Nanobody variants against 4,4'-diaponeurosporenoate glycosyltransferase

The target is 4,4'-diaponeurosporenoate glycosyltransferase: MPDKTADVVVIVPTLGERVDTLGASLASALGQDDVRVRVVVVVPESATTARVMAGDMGATVVDDPGRGLSAAVNAGLDSVEEERYYAWLNDDDFLAPGALAALRDMLDNDPDASVAFGACTYIDPEGRPIGVSRAGDVATRILGWGPDLVPQPSALHRLAHVRRAGRYDETLRYAMDLDMLLRLRRLGPFLSTKRVVSSFRWHPESLTVANRRHSLAESEMVKHRYLSRRTRRLAPLWDLPVRLATHVAARQVNRKASKVALAHATS

The starting nanobody, numbered sequentially rather than by an antibody scheme, is: QLQLVESGGGLVQAGGSLRLSCTASGSYLMAGWFRQGPGKEREFVAVIIVSTGSEYYVDSVKGRFTISRDNAKNTLYLQMNSLKSEDTAVYYCAAYSKAFPYLRYWGKGTRVTVSS

In silico complex, binder last:
């Protein structure tokens, strides 16, 4: 029997430390209907239980090179066979039912497009919904200078364009997805839908001011890479308001997450 | 909203056995046991995937602990054999509900103390 060729590859980098959330994330990708999906789990050799579980569920297991998150995703991309489209799903995020088929259809209908993305539900560490991100076309228009409103788990990428754009920059710790999106934006348009296609887990460690400061600084540096000299000199005009808006938005997400946690504790 | 009620904890001598139970108020996709020892963070112990029956364990309990499920009673078990003092912890049942598969629910926990 000839080998069946998947159309979409979903790359799941994991340290293998939270086997229950990994299992649920893998199930959400492997259970996608109306699309041929191959799930690639990039995981350290030492994470024995996670590796066995991923293999048992039907995922391809690839060794984590141990050089950080960008290197892990690059290792997953190196395993691509004949797939046309690529998604990155963290080991505690989820794909909504029908998500990949919907995003695939959008890209099929516009051969020039680099990325299709949809709305995303933010969830707390226990999986409780705290809000929905639906920036749509606004996210695309402001990508080069405003906040990055393309939710990472909601995006499906055309692999032919990813190959032309090159590998994830392994020197980046926070803004590697933004960097790839900016390179892909030069190769073709982004398509958006208001449909919820994924869930993104909000972690408490992202609450610290230091972590936001480092992430913002790296994002600004990455955006500046793709600006002309003239435009770059004007960047403080939007960088400062964007920093403020990001701090306000993060506080609102934390407030909503705290309300959801308190409601469960009192019920 | 899925409710989980643990039972079966207690004091047991090293080398002994104990069986924990967790009764769920509704359906779930996967469920398991976690534990939190004195001064430690909560850690994974075992999980079962309902659709396949597959079981997965942390290395420190393999061969000594067995997770199982009674479908008719909607009850999850953890059989703990050859208990060691390092198994002393509060044991928590956790499950991902079938109705809201992204939501993880926890029981209140049941204490297990292994004396030497």
């Amino acid at each position: 029997m000839p080998d069946k060729t998947a159309d979409v590859v979903v790359i799941v980098p994991t340290l293998g430390e939270r086997v229950d959330t990994l299992g649920a994330s893998l199930a959400s990708a492997l259970g996608q209907d109306d699309v041929r999906v191959r799930v690639v789990v990039v995981v350290p050799e030492s994470a024995t239980t996670a590796r066995v579980m991923a293999g048992d569920m039907g995922a391809t297991v690839v060794d984590d090179p141990g050089r950080g998150l960008s290197a892990a995703v690059n290792a997953g991309l190196d395993s691509v066979e004949e797939e046309r489209y690529y998604a990155w799903l963290n080991d505690d995020d989820f794909l909504a039912p029908g998500a990949l088929a919907a995003l695939r259809d959008m890209l099929d209908n516009d051969p020039d497009a680099s990325v299709a993305f949809g709305a995303c539900t933010y969830i707390d560490p226990e999986g409780r919904p705290i809000g929905v991100s639906r920036a749509g076309d606004v996210a695309t228009r402001i990508l080069g200078w405003g906040p990055d409103l393309v939710p990472q788990p909601s995006a499906l990428h055309r692999l032919a364009h990813v190959r032309r754009a090159g590998r994830y920059d392994e020197t980046l710790r926070y803004a590697m997805d933004l960097d790839m999106l900016l390179r892909l934006r030069r190769l073709g348009p982004f398509l958006s839908t208001k449909r919820v296609v994924s869930s993104f887990r909000w972690h408490p460690e992202s609450l610290t001011v230091a972590n936001r400061r480092h992430s913002l600084a790296e994002s600004e540096m990455v955006k500046h890479r793709y600006l002309s000299r003239r435009t770059r000199r004007l960047a403080p005009l939007w960088d400062l308001p964007v920093r403020l808006a990001t701090h306000v938005a993060a506080r609102q997400v934390n407030r909503k997450a705290s309300k959801v946690a308190l409601a469960h504790a009192t019920s | 909203q899925l409710q989980l009620v643990e039972s079966g904890g207690g004091l047991v001598q090293a080398g002994g056995s104990l069986r924990l139970s967790c009764t769920a108020s509704g359906s779930y996709l996967m469920a398991g046991w976690f534990r939190q020892g004195p001064g430690k963070e909560r850690e994974f112990v075992a999980v079962i995937i309902v659709s396949t029956g597959s079981e997965y364990y942390v290395d420190s309990v393999k061969g000594r602990f067995t997770i199982s499920r009674d479908n008719a009673k909607n009850t999850l078990y953890l059989q703990m054999n050859s208990l060691k003092s390092e198994d002393t912890a509060v044991y928590y049942c956790a499950a991902y509900s079938k109705a809201f598969p992204y939501l993880r629910y926890w029981g209140k926990g049941t204490r297990v103390t292994v004396s030497s």

Every structure and outcome here comes from prediction, and no affinity has been measured.

The first mutant changes binder tyrosine 96 to glutamate, and its predicted binding is weaker than that of the starting design. Neither design settles into a reliable position on the target, so there are no contacts to explain the difference. The start remains the running best.

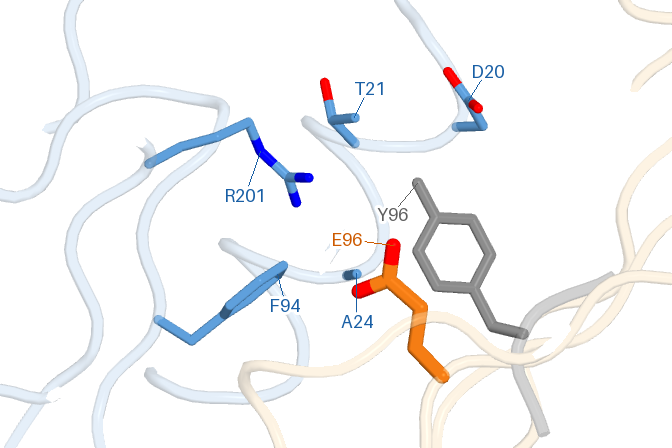
Binder tyrosine 96 (old side chain, gray) to glutamate (new, orange), with target Asp20, Thr21, Ala24 and Phe94 in blue. Throughout, dashed lines are the polar contacts of just the one model drawn; some don't hold up in repeat predictions, and the text doesn't count them.

With binder tyrosine 96 changed to alanine, computed binding strength seems lower than for the running best. Alanine removes the ring and its hydroxyl, but with both placements uncertain, the loss cannot be traced to an interaction. Tyr96 stays.

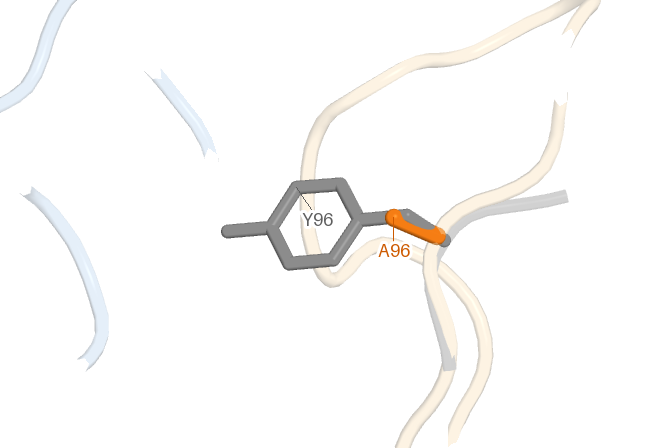
Binder tyrosine 96 to alanine, with the old binder laid onto the new pose and no target residue close enough to draw.

As far as predicted binding goes, changing binder phenylalanine 100 to leucine is beneficial. The nanobody now takes up a defined position on the target. Leu100 itself makes no consistent contact at this stage, so its contacts do not explain the gain. This mutant becomes the running best.

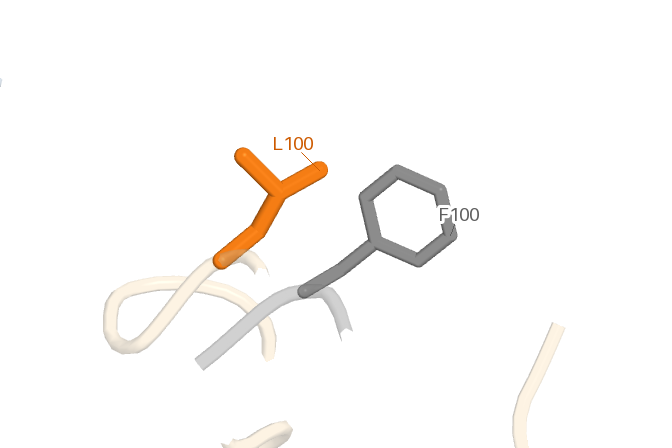
Binder phenylalanine 100 to leucine, with no target residue near enough to show.

Changing binder methionine 30 to tryptophan is likely a major setback. Met30 lies against target Asp20, Gly23 and Ala24, and the mutant can no longer be placed reliably. A flexible methionine probably fits along this helix in a way that a bulky, rigid indole cannot.

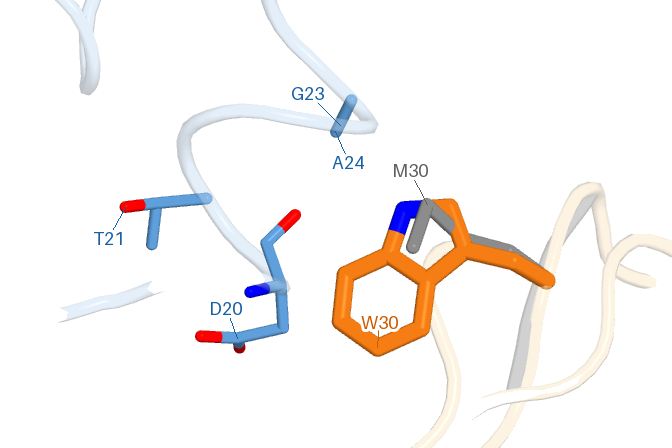
Binder methionine 30 to tryptophan, laid onto the earlier pose, with target Asp20, Thr21, Gly23 and Ala24.

The modelled effect of changing binder tyrosine 102 to asparagine is a reduction in binding. Tyr102 rests on target Phe94, Ile123, Pro129 and Ser199. Asparagine keeps all but Pro129 and adds hydrogen bonds to target Ser199 and the Gly127 backbone, while binder Leu29 reaches target Ala27. The new polar bonds apparently do not make up for the nonpolar surface given up.

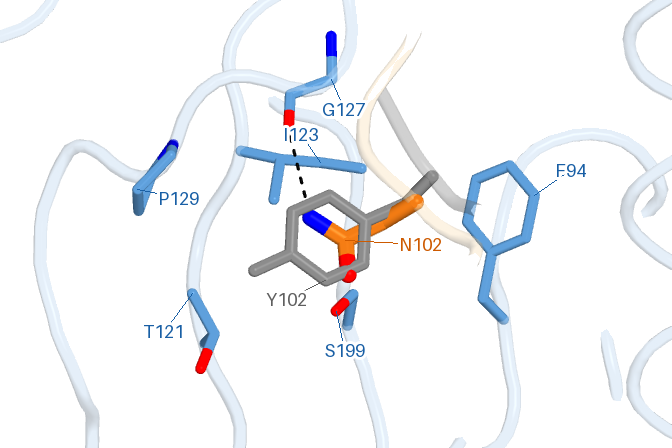
Binder tyrosine 102 to asparagine, with target Phe94, Ile123, Gly127, Pro129 and Ser199.

The next mutant changes binder tyrosine 96 to leucine, and its predicted binding is far weaker than that of the running best. Tyr96 hydrogen-bonds to target Asp20 and sits against Asp20, Ala24 and Phe94. With leucine, no dependable binding mode emerges, suggesting that hydrophobic bulk alone cannot replace the ring and hydroxyl.

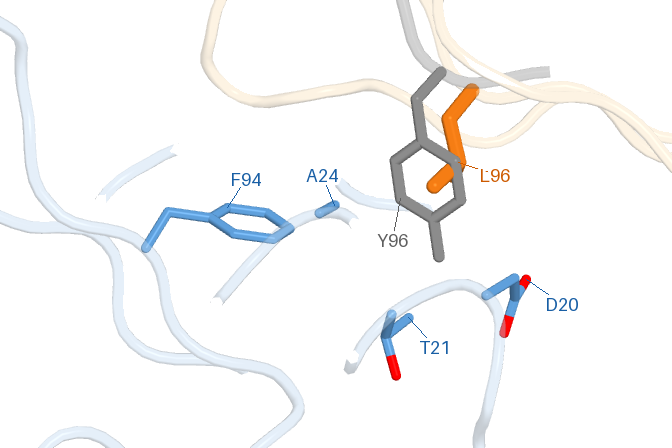
Binder tyrosine 96 to leucine, with target Asp20, Thr21, Ala24 and Phe94.

With binder tyrosine 56 changed to tryptophan, computed binding strength seems lower. Tyr56 lies on target Val52, Met53 and Asp56, and hydrogen-bonds to that aspartate. Tryptophan loses the bond and the Val52 contact. Elsewhere, binder Leu29 gains target Ala27 and Ser28, but binder Met30 leaves target Asp20, binder Tyr96 loses its hydrogen bond to Asp20, and binder Arg104 loses its salt bridge to target Glu126. The larger ring may unsettle the wider interface.

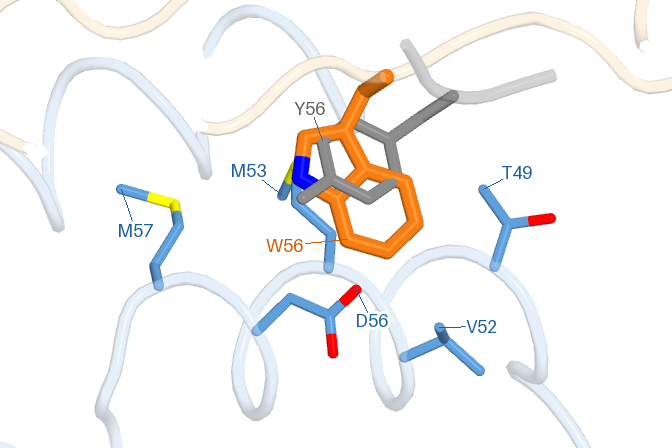
Binder tyrosine 56 to tryptophan, with target Thr49, Val52, Met53 and Asp56.

For predicted binding, changing binder leucine 29 to phenylalanine is beneficial. Leu29 has no lasting contact with the target, whereas Phe29 rests on target Ala24. The small alanine plausibly leaves room for a flat ring to lie on the helix. The running best now carries Phe29 and Leu100.

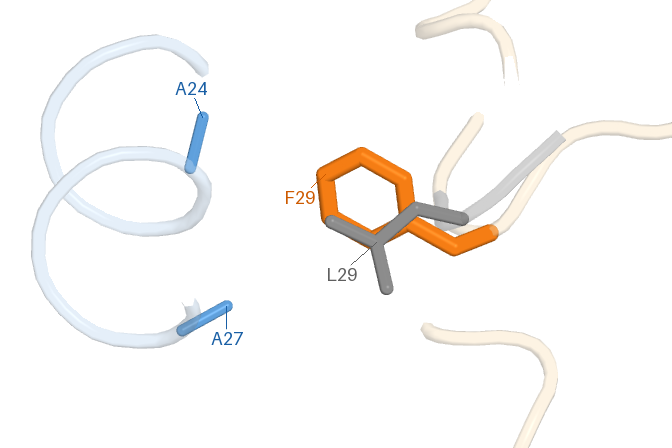
Binder leucine 29 to phenylalanine, with target Ala24 and Ala27.

Changing binder tyrosine 56 to arginine is likely a large setback. The nanobody's placement becomes uncertain. Although arginine could in principle pair with target Asp56, it is probably a poor substitute for a ring that both bonds to that residue and covers target Val52 and Met53.

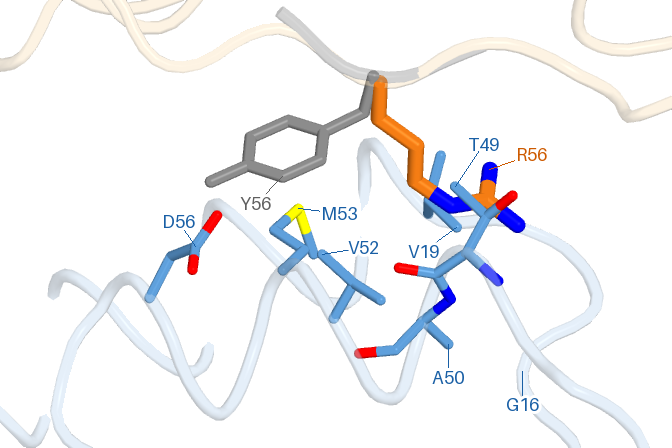
Binder tyrosine 56 to arginine, laid onto the earlier pose, with target Val19, Thr49, Val52, Met53 and Asp56.

The modelled effect of changing binder tyrosine 56 to aspartate is a large reduction in binding, with no trustworthy pose. Aspartate is too short and polar to reproduce the tyrosine's packing, and its negative charge would presumably repel target Asp56. The binder keeps Tyr56.

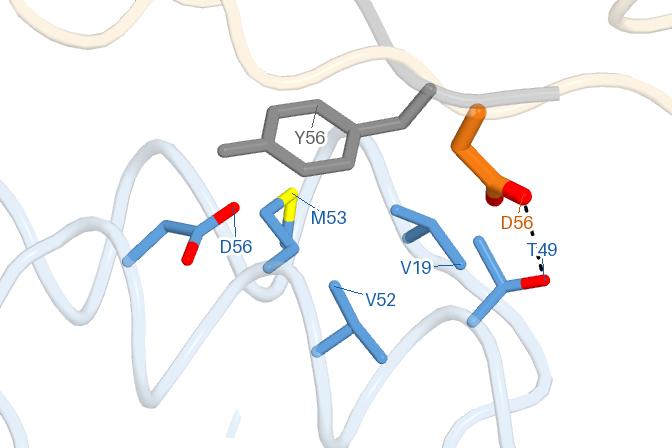
Binder tyrosine 56 to aspartate, with target Val19, Thr49, Val52, Met53 and Asp56.

The next mutant changes binder arginine 104 to histidine, and its predicted binding is much weaker than that of the running best. Arg104 forms salt bridges with target Asp20 and Glu126, plus a backbone-to-backbone hydrogen bond with Glu126. The mutant has no settled position, probably because histidine, shorter and mostly uncharged, cannot bridge these acids.

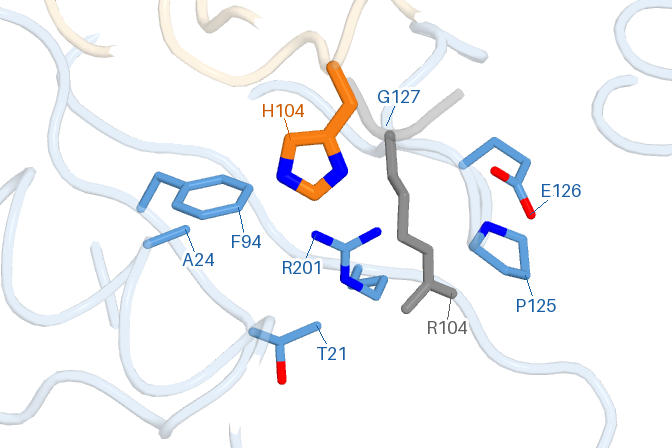
Binder arginine 104 to histidine, with target Thr21, Pro125, Glu126 and Gly127.

With binder phenylalanine 29 changed to isoleucine, computed binding strength seems far lower. The side chain trades target Ala24 for Ala27. Binder Tyr96, Pro101 and Tyr102 gain packing with target Phe94, Ser28 and Pro129 respectively. Meanwhile, binder Phe44 and Tyr102 lose target Val19 and Gly127, and binder Tyr57 loses its backbone hydrogen bond to target Thr49. The branched side chain may seat the nanobody differently, but these mixed changes do not explain so large a drop.

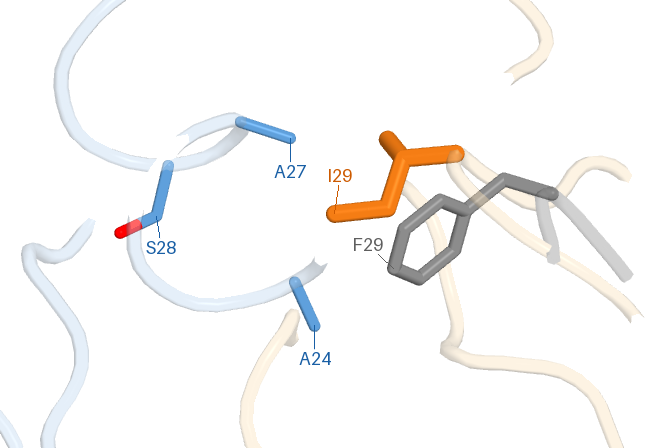
Binder phenylalanine 29 to isoleucine, with target Ala24, Ala27 and Ser28.

As far as predicted binding goes, changing binder alanine 31 to methionine is beneficial. Neither residue holds a contact with the target, so the effect is probably indirect, perhaps through packing within the nanobody. Binder Phe29 gains target Gly23, binder Lys62 hydrogen-bonds to target Thr49, and binder Arg104 now also packs against target Glu126. In exchange, binder Met30 gives up target Gly23 and Ala24, and binder Tyr96 also leaves Ala24. Met31 joins the running best.

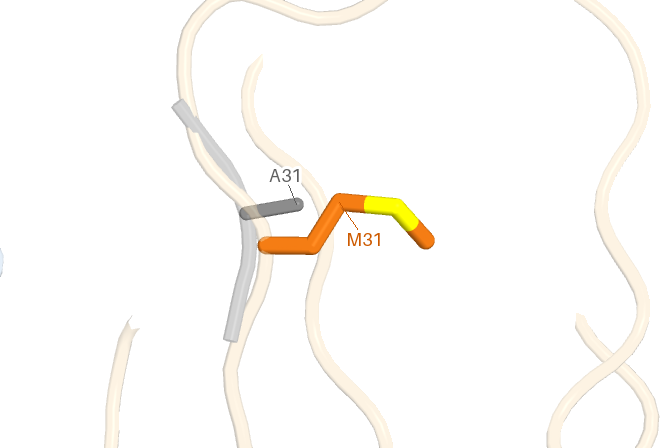
Binder alanine 31 to methionine, with no target residue near enough to show.

Changing binder proline 101 to leucine is likely a major setback. Pro101 sits against target Phe94, which leucine only grazes. The nanobody shifts, separating binder Phe29 from target Gly23 and binder Tyr56 from target Thr49. Proline's restricted backbone may hold this loop in a shape that suits the site.

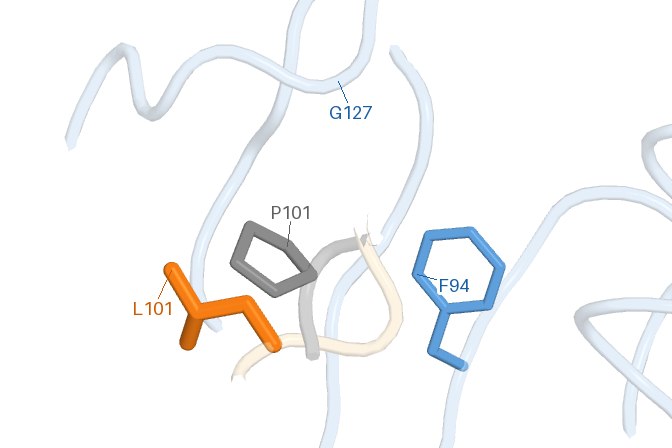
Binder proline 101 to leucine, with target Phe94 and Gly127.

The modelled effect on binding of changing binder tyrosine 102 to methionine is roughly neutral. In the running best, Tyr102 touches target Ala24 and Phe94, while methionine touches Phe94, Ile123 and Gly127. Packing is lost between binder Phe29 and target Gly23, and between binder Arg104 and target Glu126. Together with the asparagine result, this suggests that a sizeable, largely nonpolar side chain suffices here. Tyr102 is retained.

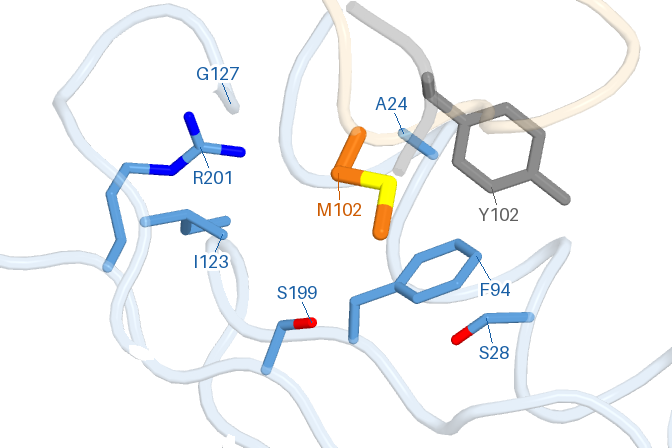
Binder tyrosine 102 to methionine, with target Ala24, Phe94, Ile123 and Gly127.

The next mutant changes binder arginine 104 to tyrosine, and its predicted binding is far weaker than that of the running best. Arg104 by now hydrogen-bonds to the backbone of target Pro125 as well as bridging Asp20 and Glu126. Tyrosine, like histidine, leaves the placement unresolved, which points to a need for both reach and positive charge.

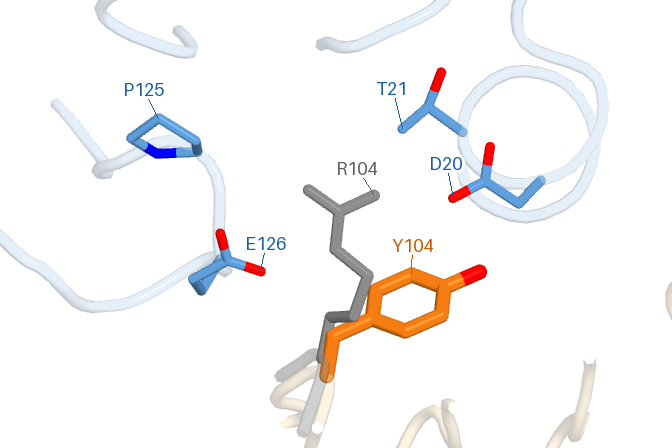
Binder arginine 104 to tyrosine, laid onto the earlier pose, with target Asp20, Thr21, Pro125 and Glu126.

With binder tyrosine 96 changed to arginine, computed binding strength seems far lower. Tyr96 both leans on and hydrogen-bonds to target Asp20, whereas the mutant finds no reliable position despite its complementary charge. Since glutamate, alanine and leucine also fare worse, the site probably depends on a rigid ring presenting a hydroxyl.

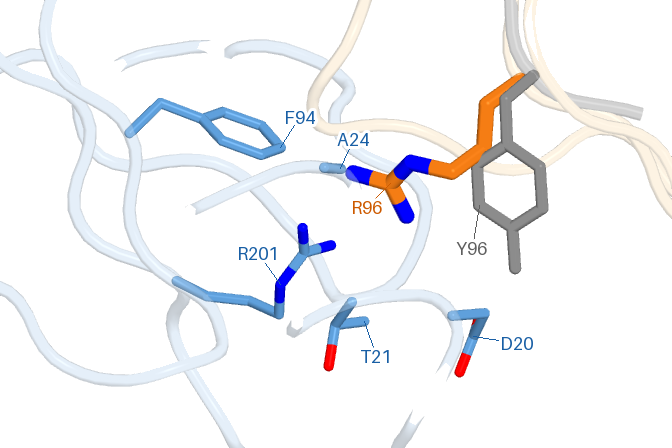
Binder tyrosine 96 to arginine, laid onto the earlier pose, with target Asp20, Thr21, Ala24, Phe94 and Arg201.

The best design overall combines leucine 29 to phenylalanine, alanine 31 to methionine and phenylalanine 100 to leucine. It is predicted to bind far better than the start, and its interface is modelled with confidence.

Its sequence is: QLQLVESGGGLVQAGGSLRLSCTASGSYFMMGWFRQGPGKEREFVAVIIVSTGSEYYVDSVKGRFTISRDNAKNTLYLQMNSLKSEDTAVYYCAAYSKALPYLRYWGKGTRVTVSS

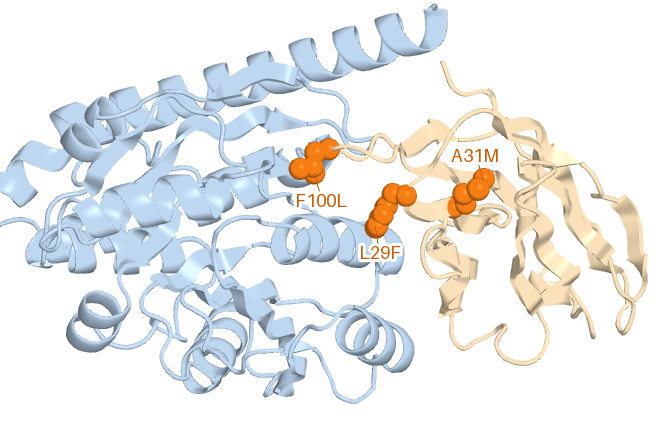
The whole final complex, with the target pale blue, the binder pale orange and the side chains that differ from the start as orange spheres.

The predictions favor a binder that meets the target's acidic residues with well-fitted partners. Position 104 calls for arginine to span target Asp20 and Glu126, and position 96 for tyrosine to bond to Asp20. Binder position 56 also calls for tyrosine, which bonds to target Asp56 while covering Thr49, Val52 and Met53.

Around these, the predictions favor nonpolar packing. Binder Phe29 lays a ring on target Gly23, Ala24 and Ala27, beside the binder's flexible Met30 and with apparently indirect help from Met31. Target Phe94 is met by binder Leu100, Pro101 and Tyr102, and in the final model Leu100 also reaches target Ala96 and Pro97. Methionine serves about as well as tyrosine at 102.

On the binder, the predictions argue against tryptophan at 30 or 56, isoleucine at 29, asparagine at 102, leucine in place of Pro101, and histidine or tyrosine at 104. They also disfavor charged replacements for the tyrosines at 56 and 96, even where a neighboring target aspartate makes arginine look attractive.